# Nanobody variants against a DUF4406 domain-containing protein

The target is a DUF4406 domain-containing protein from Pseudomonadota.

Target sequence: MIHLYISGPMTGLPDFNRPAFHQAAAELRAAGYQVTNPAEKDTPTEAPWIEHMRADVKAMMDCDGVALLDGWSASRGANIEVHLAHGLGLPVHGVFVWRCGLVHLPTQPIMEG

Starting nanobody, numbered sequentially along the chain: EVQLVESGGGLVQPGGSLTLSCAASGSTSIFYLMAWYRQAPGKKRELVAGINLRLKAGYMDSVKGRFTISRDNAKNSVYLQMNSLRAEDTAVYYCAALKSRLTGAEFDYWGQGTLVTVSS

Structure prediction before any mutation:
Amino acid sequence: MIHLYISGPMTGLPDFNRPAFHQAAAELRAAGYQVTNPAEKDTPTEAPWIEHMRADVKAMMDCDGVALLDGWSASRGANIEVHLAHGLGLPVHGVFVWRCGLVHLPTQPIMEG
Amino acid sequence: EVQLVESGGGLVQPGGSLTLSCAASGSTSIFYLMAWYRQAPGKKRELVAGINLRLKAGYMDSVKGRFTISRDNAKNSVYLQMNSLRAEDTAVYYCAALKSRLTGAEFDYWGQGTLVTVSS
């Protein structure tokens, strides 16, 4: 089962953009993906940004790809995640592209190469 | 240098049809993913349809059943057949292409756009 990490903006948006994260998670799970949704983690909302960022990056390291929400390019955290995903050879695409099954992954993890 | 050139836009009545075409020049490489986006005045650009190397297609909900994306890998071209057009389909339509699965979150190449106007 392909395991996706959802990346997108949270800070400065209503309810930290949780509705968009939860909607994306539901759509991707319905499409047959395992999903890590950072909006579901137990880290307290008031915790420092860096504590959230460290938890998120740790969770992303276990995933096979990154699903992007709209508005990601203005987000410091999402840009860090995309940069790391690039360096690690993880595919990065919008939620729509993943949901529609348009991405093919190799039969073994890129990280083994 | 790779260039994407759209054609087929125009003025059409509600319920009518148009076929958009997009041809890539300057590349013999087959693109990993090709797509159509659209942008209406005052709206953000949105993904309308996409199609991968294996000809699997995906559509936004509001166009499902009315629009069909296809591609011709030999011509390095992508098409959008638009049927049962509605006023809300009025937009500039952009062709987009992604060369590699691993190269990023954004499409690598974009066309200049073709205007579709649905009006009586």
């Amino acid at each position: 089962m392909i395991h996706l990490y959802i990346s997108g903006p949270m800070t400065g948006l209503p309810d930290f953009n949780r509705p968009a994260f939860h909607q994306a998670a539901a759509e991707l799970r319905a499409a047959g993906y395992q999903v890590t949704n950072p909006a579901e983690k137990d880290t307290p909302t008031e915790a420092p940004w860096i504590e959230h960022m460290r938890a998120d990056v740790k969770a992303m390291m276990d995933c096979d790809g990154v699903a992007l929400l709209d508005g990601w390019s203005a987000s410091r955290g999402a840009n860090i995640e995309v940069h790391l995903a690039h360096g690690l050879g993880l595919p990065v695409h919008g939620v729509f592209v993943w949901r529609c099954g348009l991405v093919h992954l190799p039969t073994q993890p890129i990280m083994e190469g | 240098e790779v260039q994407l050139v759209e054609s087929g836009g125009g003025l059409v009545q509600p319920g009518g049809s148009l076929t958009l075409s997009c041809a890539a020049s300057g590349s013999t490489s087959i693109f990993y993913l090709m797509a159509w986006y659209r942008q209406a005045p005052g709206k953000k650009r949105e993904l309308v349809a996409g199609i991968n190397l294996r000809l699997k297609a995906g559509y936004m909900d509001s166009v499902k059943g009315r629009f069909t994306i296809s591609r011709d890998n030999a011509k390095n071209s992508v098409y959008l057949q638009m049927n049962s057009l509605r006023a809300e389909d009025t937009a500039v339509y952009y062709c987009a292409a992604l060369k590699s699965r691993l190269t990023g979150a954004e499409f690598d190449y974009w066309g200049q756009g073709t205007l579709v106007t649905v009006s009586s």

All structures and effects on binding described here are computed predictions, not measurements.

## The loops around target His104

The first mutant carries Leu53Asn in the binder's CDR2, where the leucine has no stable contact with the target. Computed binding goes up, and this mutant becomes the parent sequence. Asn53 forms a hydrogen bond with target His104, and binder Tyr32 now packs against the same histidine. A short amide probably suits the polar imidazole ring better than a hydrocarbon side chain does.

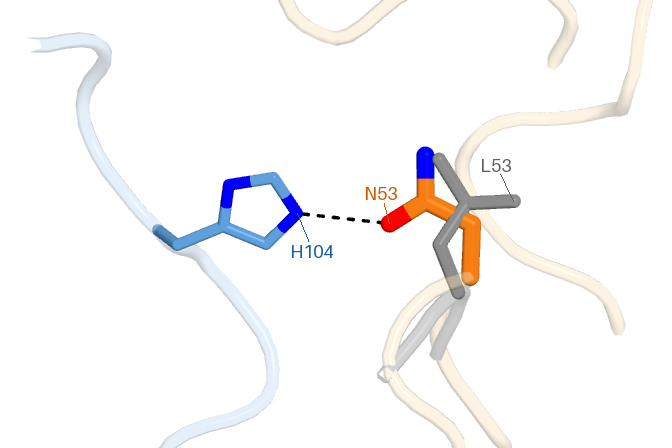
Leu53Asn beside target His104, with the old side chain in gray, the new one in orange and the target in blue. Each close-up shows one of several predicted models, with close polar atoms joined by dashes; the description keeps to bonds found in a majority of the models.

Next comes Tyr32Gln + Asn53Gln + Glu106Ile. In the parent sequence, Tyr32 lies against target His104 and hydrogen-bonds to its backbone, Asn53 also bonds to that histidine, and Glu106 rests on target Trp72. Computed binding goes down. Neither glutamine holds a contact, Ile106 only grazes target Leu68, and binder Arg101 loses packing on target Pro91, Val103 and Leu105. Letting go of His104 is a plausible cause, though no edit can be blamed individually.

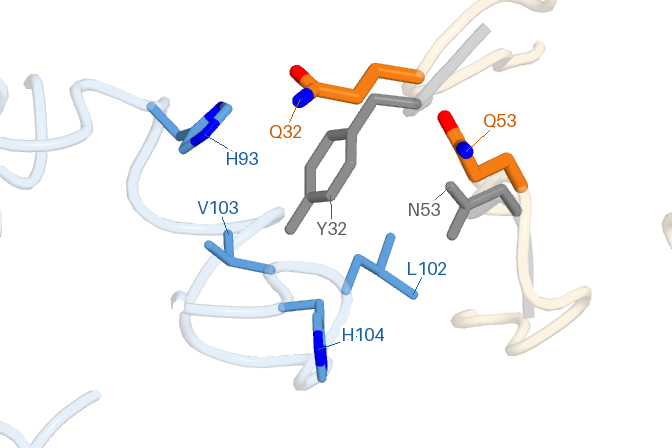
Tyr32Gln + Asn53Gln with target His93, Leu102, Val103 and His104.

Tyr32Met alone replaces the CDR1 ring that packs and bonds at target His104. The result is a drop in computed binding. Met32 merely brushes target His93, binder Asn53 loses its hydrogen bond, and binder Arg101 leaves target Val103 and Leu105. A new bond from binder Glu106 to the backbone of target Gly94 apparently does not compensate.

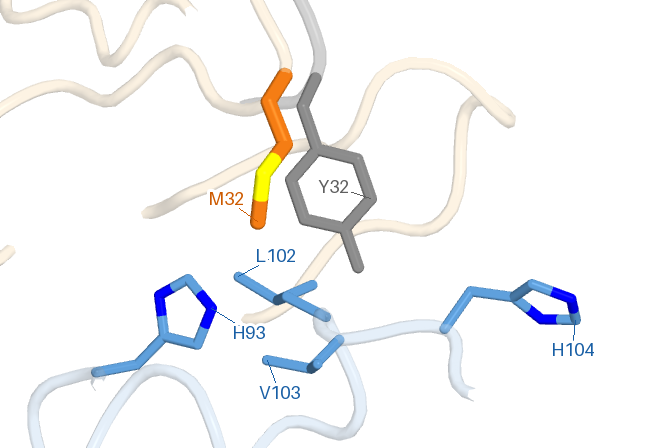
Tyr32Met with target His93, Leu102, Val103 and His104.

Tyr32Ile puts a branched aliphatic side chain in place of the same tyrosine. Again computed binding falls. Ile32 finds no lasting partner, and binder Asn53 and Arg101 lose the same contacts as with methionine. Hydrophobicity alone seems insufficient here: tyrosine offers both a flat ring and a hydrogen bond, which may also steady the neighbouring contacts.

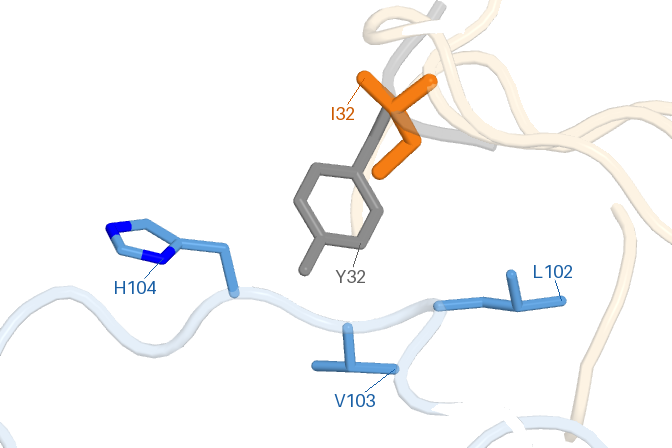
Tyr32Ile with target Leu102, Val103 and His104.

In Arg54Gly + Ala57Lys + Arg101Leu, the outgoing Arg54 packs against target His104, Ala57 lightly touches target Leu102, and Arg101 spans target Pro91, Val103, Leu105 and Pro106. This combination lowers computed binding. Gly54 makes no stable contact, Lys57 skims target Cys100 and Leu102, and Leu101 reaches target Pro91, His93 and Val103. Binder Tyr32 also loses its packing, and Asn53 its bond, to target His104. Either the looser hold on that histidine or the shorter reach of Leu101 could be responsible.

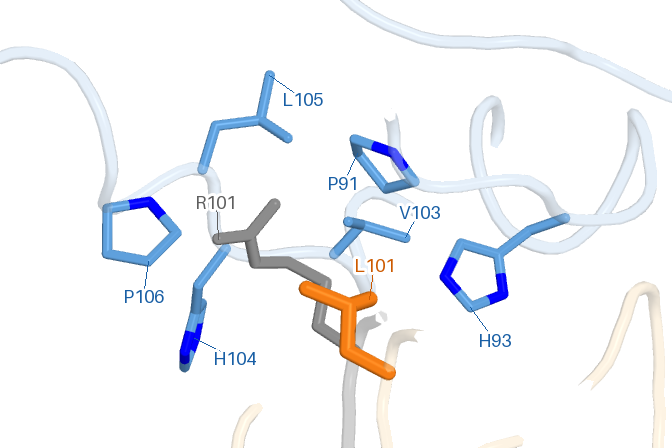
Arg101Leu with target Pro91, His93 and Val103 through Pro106.

## Target Phe96, Val97 and Leu102, and the stretch near Pro91

Leu33Trp enlarges a CDR1 residue that sits against target Val97 and Leu102. Computed binding goes down sharply, and the nanobody can no longer be placed reliably on the target. The likely explanation is that an indole ring is too large for a hydrophobic space that accommodates leucine.

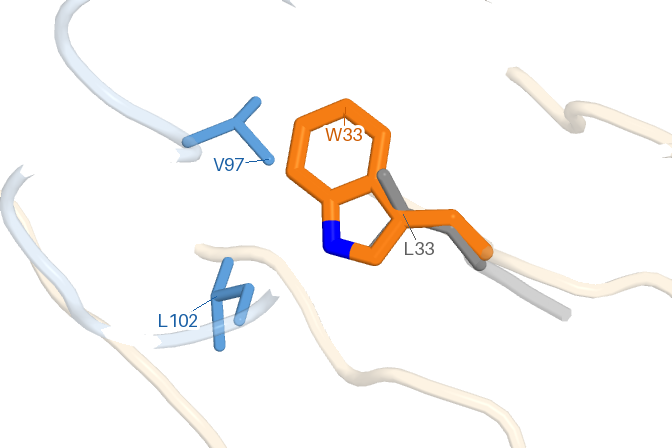
Leu33Trp with target Val97 and Leu102.

Gly58Ala adds a methyl group in CDR2, where glycine is just within reach of target Phe96, Cys100 and Leu102. Computed binding declines. Ala58 does pack against target Cys100 and Leu102, but binder Arg101 loses target Val103. The methyl may nudge the two surfaces out of register, so added local contact need not improve the whole interface.

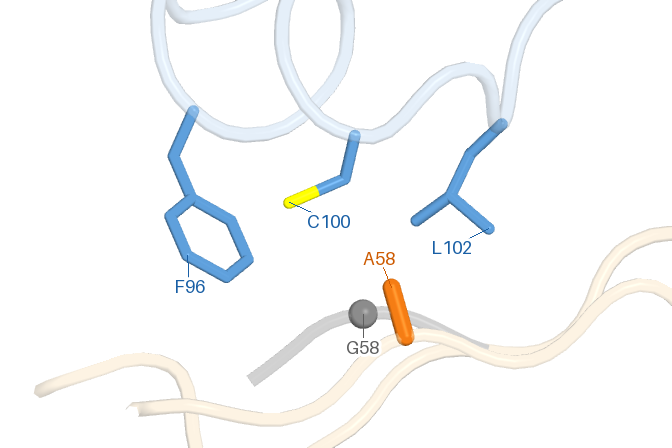
Gly58Ala with target Phe96, Cys100 and Leu102.

The binder's own Leu102, in CDR3, rests on target Pro91, and the next edit is Leu102Pro. With it, computed binding goes down. The new proline packs against target His93 instead, while binder Arg101 comes away from target Pro91 and Val103. Proline restricts the backbone and lacks an amide hydrogen, so it may reshape the loop.

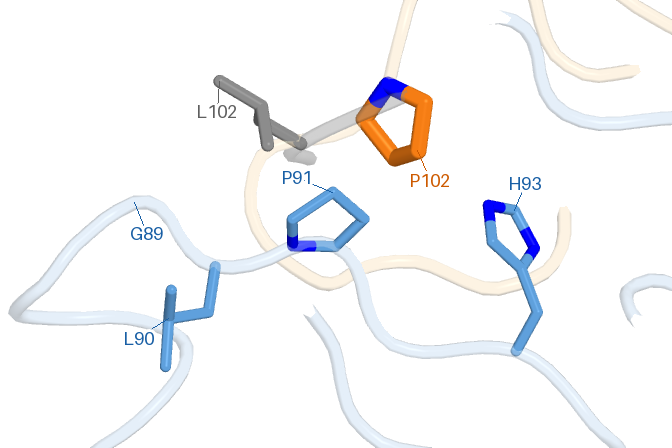
Binder Leu102Pro with target Gly89, Leu90, Pro91 and His93.

Gly58Pro returns to the binder glycine that skirts target Phe96, Cys100 and Leu102. The fall in computed binding is large, and no dependable complex is predicted. As with alanine, space may be the problem, with the added cost of a ring that constrains the backbone.

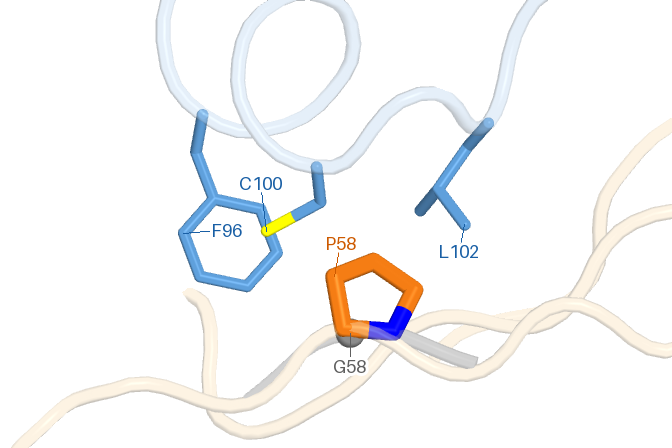
Gly58Pro laid onto the parent sequence's pose, with target Phe96, Cys100 and Leu102.

Ile51Val trims a CDR2 side chain in marginal contact with target Leu102. Computed binding is essentially unchanged, and the parent sequence stays. Valine keeps the same light touch, although binder Arg101 loses its packing on target Val103. The missing methyl group probably contributes little to the interface.

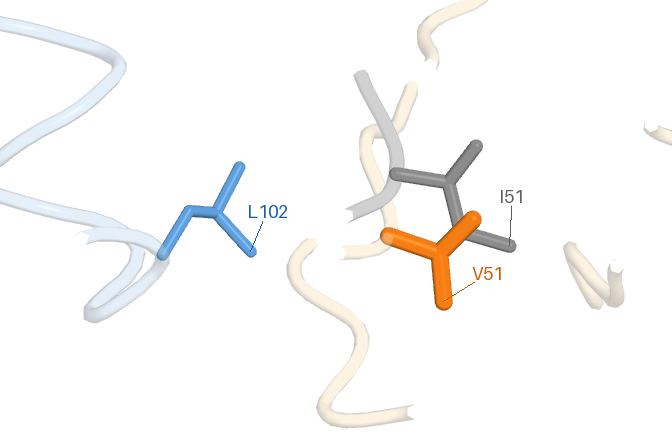
Ile51Val with target Leu102.

Tyr32Leu + Gly50Met + Gly104Leu alters all three CDRs. Tyr32 holds target His104, Gly50 grazes target Phe96 and Leu102, and Gly104 grazes target His86 and Val92. Together the edits bring computed binding down. Met50 packs against target Phe96, Val97 and Leu102, and binder Met60 joins it at Phe96, while Leu104 only brushes target Val92. Leu32 has no stable contact, binder Asn53 loses its bond, and binder Arg101 leaves target Pro91 and Val103. These losses resemble those of the single edits at Tyr32, so removing the tyrosine may be explanation enough.

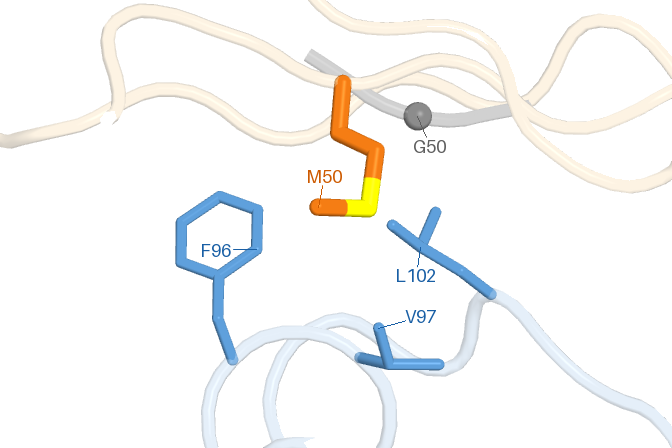
Gly50Met with target Phe96, Val97 and Leu102.

Leu33Glu introduces a carboxylate where the binder's leucine meets target Val97 and Leu102. Computed binding drops steeply, leaving the bound arrangement uncertain. Burying a charge against these nonpolar side chains is probably costly. Taken with the tryptophan mutant, this suggests that the position needs both hydrophobicity and moderate size.

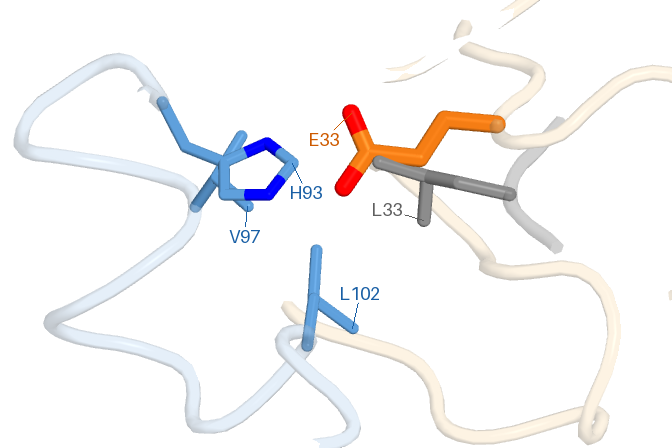
Leu33Glu with target His93, Val97 and Leu102.

## The target strand at Val92 and His93, and its flanks

Leu98Val shortens a CDR3 residue that has only a glancing contact with target His93. Computed binding holds about level, and the edit is not carried forward. Val98 has no steady partner on the target, which suggests that the original contact matters little.

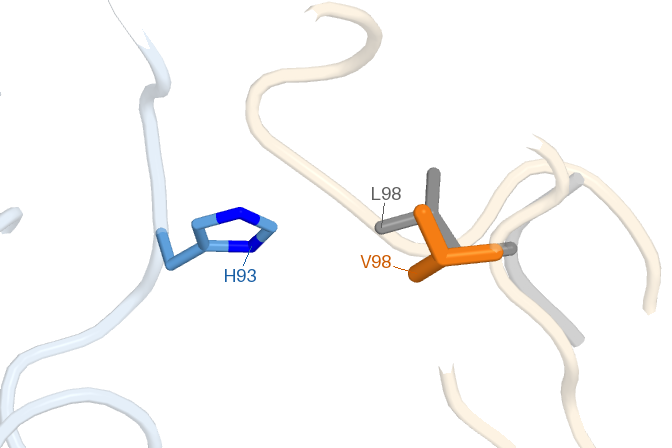
Leu98Val with target His93.

The next mutant is Tyr32Glu + Gly50Trp + Ala105Tyr. In the parent sequence, Tyr32 engages target His104 and Gly50 lies near target Phe96 and Leu102. Ala105 packs against target Trp72 and Val92, and its backbone hydrogen-bonds to target His86. Computed binding goes far down. With no trustworthy placement, there are no new contacts to interpret. Loss of the tyrosine and crowding by either new aromatic ring are all possible causes.

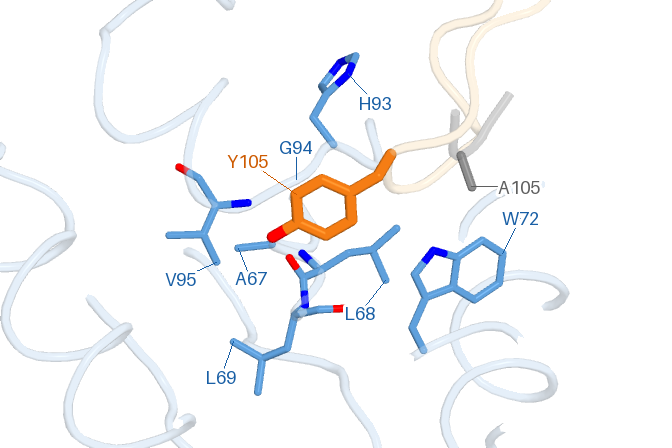
Ala105Tyr laid onto the parent sequence's pose, among target residues including Leu68, Trp72, His93 and Gly94.

In Phe31Leu + Arg101Tyr + Gly104Ala, the outgoing Phe31 has no stable target contact, Arg101 covers target Pro91, Val103, Leu105 and Pro106, and Gly104 skims target His86 and Val92. Computed binding rises, making this the new parent sequence. Tyr101 packs against target Pro91, Leu105 and Pro106, and its backbone bonds to target His93. Binder Thr103 gains packing on target Val92 and His93. Leu31 stays clear of the target, and Ala104 just reaches target Val82 and His86. Aromatic rings often pack well against prolines, which makes Tyr101 a plausible contributor, but this mutant does not isolate it.

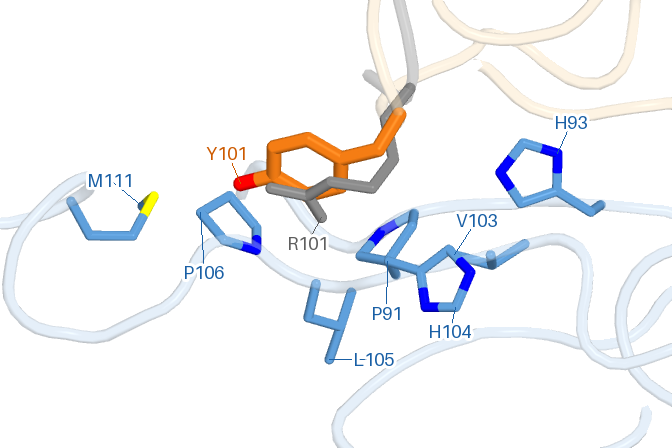
Arg101Tyr among target residues including Pro91, His93, Leu105 and Pro106.

Arg54Ile + Leu102Val + Thr103Leu follows. Binder Arg54 lies on target His104, binder Leu102 on target Gly89 and Pro91, and binder Thr103 on target Val92 and His93. A large decrease in computed binding results. Ile54 still packs against the histidine, but Val102 keeps only Gly89, and Leu103 makes only faint contact with target His86, Val92 and His93. CDR3 may be seated less well, although these modest contact changes do not fully explain so large a fall.

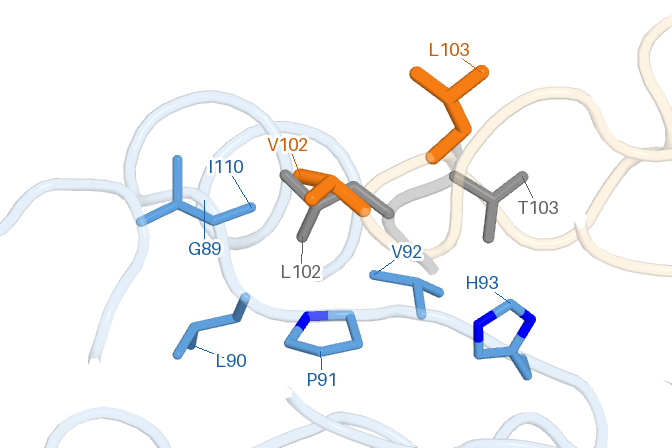
Binder Leu102Val + Thr103Leu with target Gly89 through His93 and Ile110.

Gly58Arg places a long, charged side chain at the binder glycine bordering target Phe96, Cys100 and Leu102. Computed binding goes down heavily, and no convincing complex emerges. Alanine, proline and arginine all fare worse than glycine here, consistent with a site that has little room for any side chain.

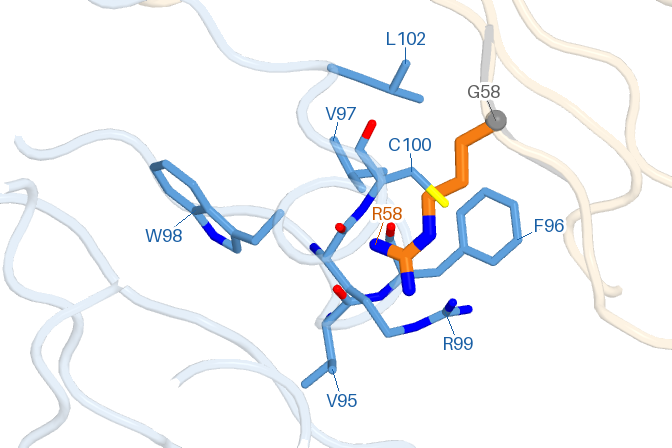
Gly58Arg laid onto the parent sequence's pose, with target Val95 through Cys100 and Leu102.

Ala104Gly restores the starting residue where the binder's alanine lightly touches target Val82 and His86. Computed binding goes up, and the edit is kept. Binder Leu102, Gly104 and Ala105 now form backbone-to-backbone hydrogen bonds with target Val92, while binder Thr103 moves from target Val92 and His93 to His86. Glycine's small size and flexibility probably let the loop lie along the edge of the target strand. The earlier gain therefore appears to come from Phe31Leu + Arg101Tyr, in spite of the alanine.

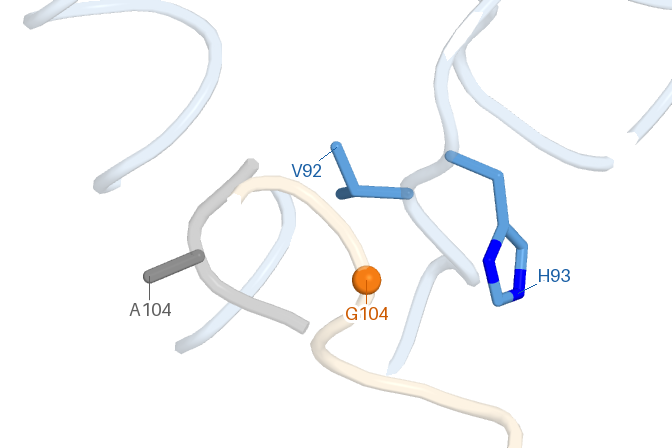
Ala104Gly with target Val92 and His93, the previous binder laid onto the new pose.

## The whole interface

This last mutant is the best of the series. It differs from the start by Phe31Leu + Leu53Asn + Arg101Tyr, its computed binding is far higher, and its interface is predicted with confidence.

Final sequence: EVQLVESGGGLVQPGGSLTLSCAASGSTSILYLMAWYRQAPGKKRELVAGINNRLKAGYMDSVKGRFTISRDNAKNSVYLQMNSLRAEDTAVYYCAALKSYLTGAEFDYWGQGTLVTVSS

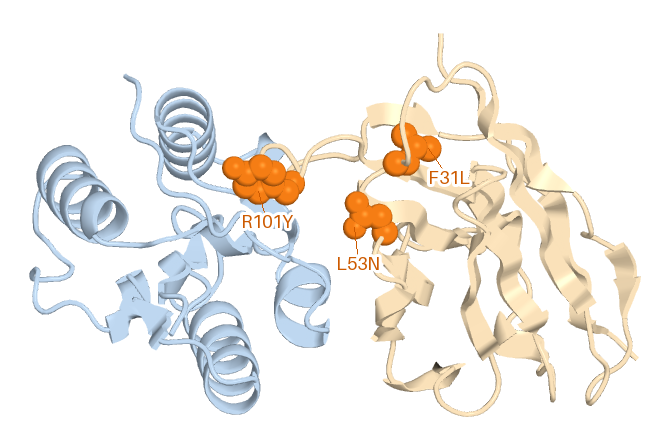
The final complex, with the target in pale blue, the binder in pale orange and the side chains that differ from the start as orange spheres.

Around target His104, the predictions favor side chains that can hydrogen-bond: a tyrosine at binder position 32 and a short amide at 53, supported in the final model by Arg54. On the hydrophobic patch of target Phe96, Val97 and Leu102, they favor a medium-sized nonpolar residue at binder position 33 and glycine at 58. Binder Leu47, Asn52 and Lys56 also contact this patch, but no mutant tests them.

In CDR3, the favored arrangement has Tyr101 and Leu102 against target Pro91, Thr103 on target His86, Gly104 pairing with the backbone of target Val92, and Ala105 and Glu106 on target Trp72. Single edits support leucine at 102 and glycine at 104, whereas the evidence for Tyr101 is shared with Leu31.

Valine is tolerated at binder positions 51 and 98, without predicted benefit. The predictions argue against aliphatic replacements for binder Tyr32, a bulky ring or a negative charge at 33, side chains at 58, proline at 102, and even an added methyl group at 104.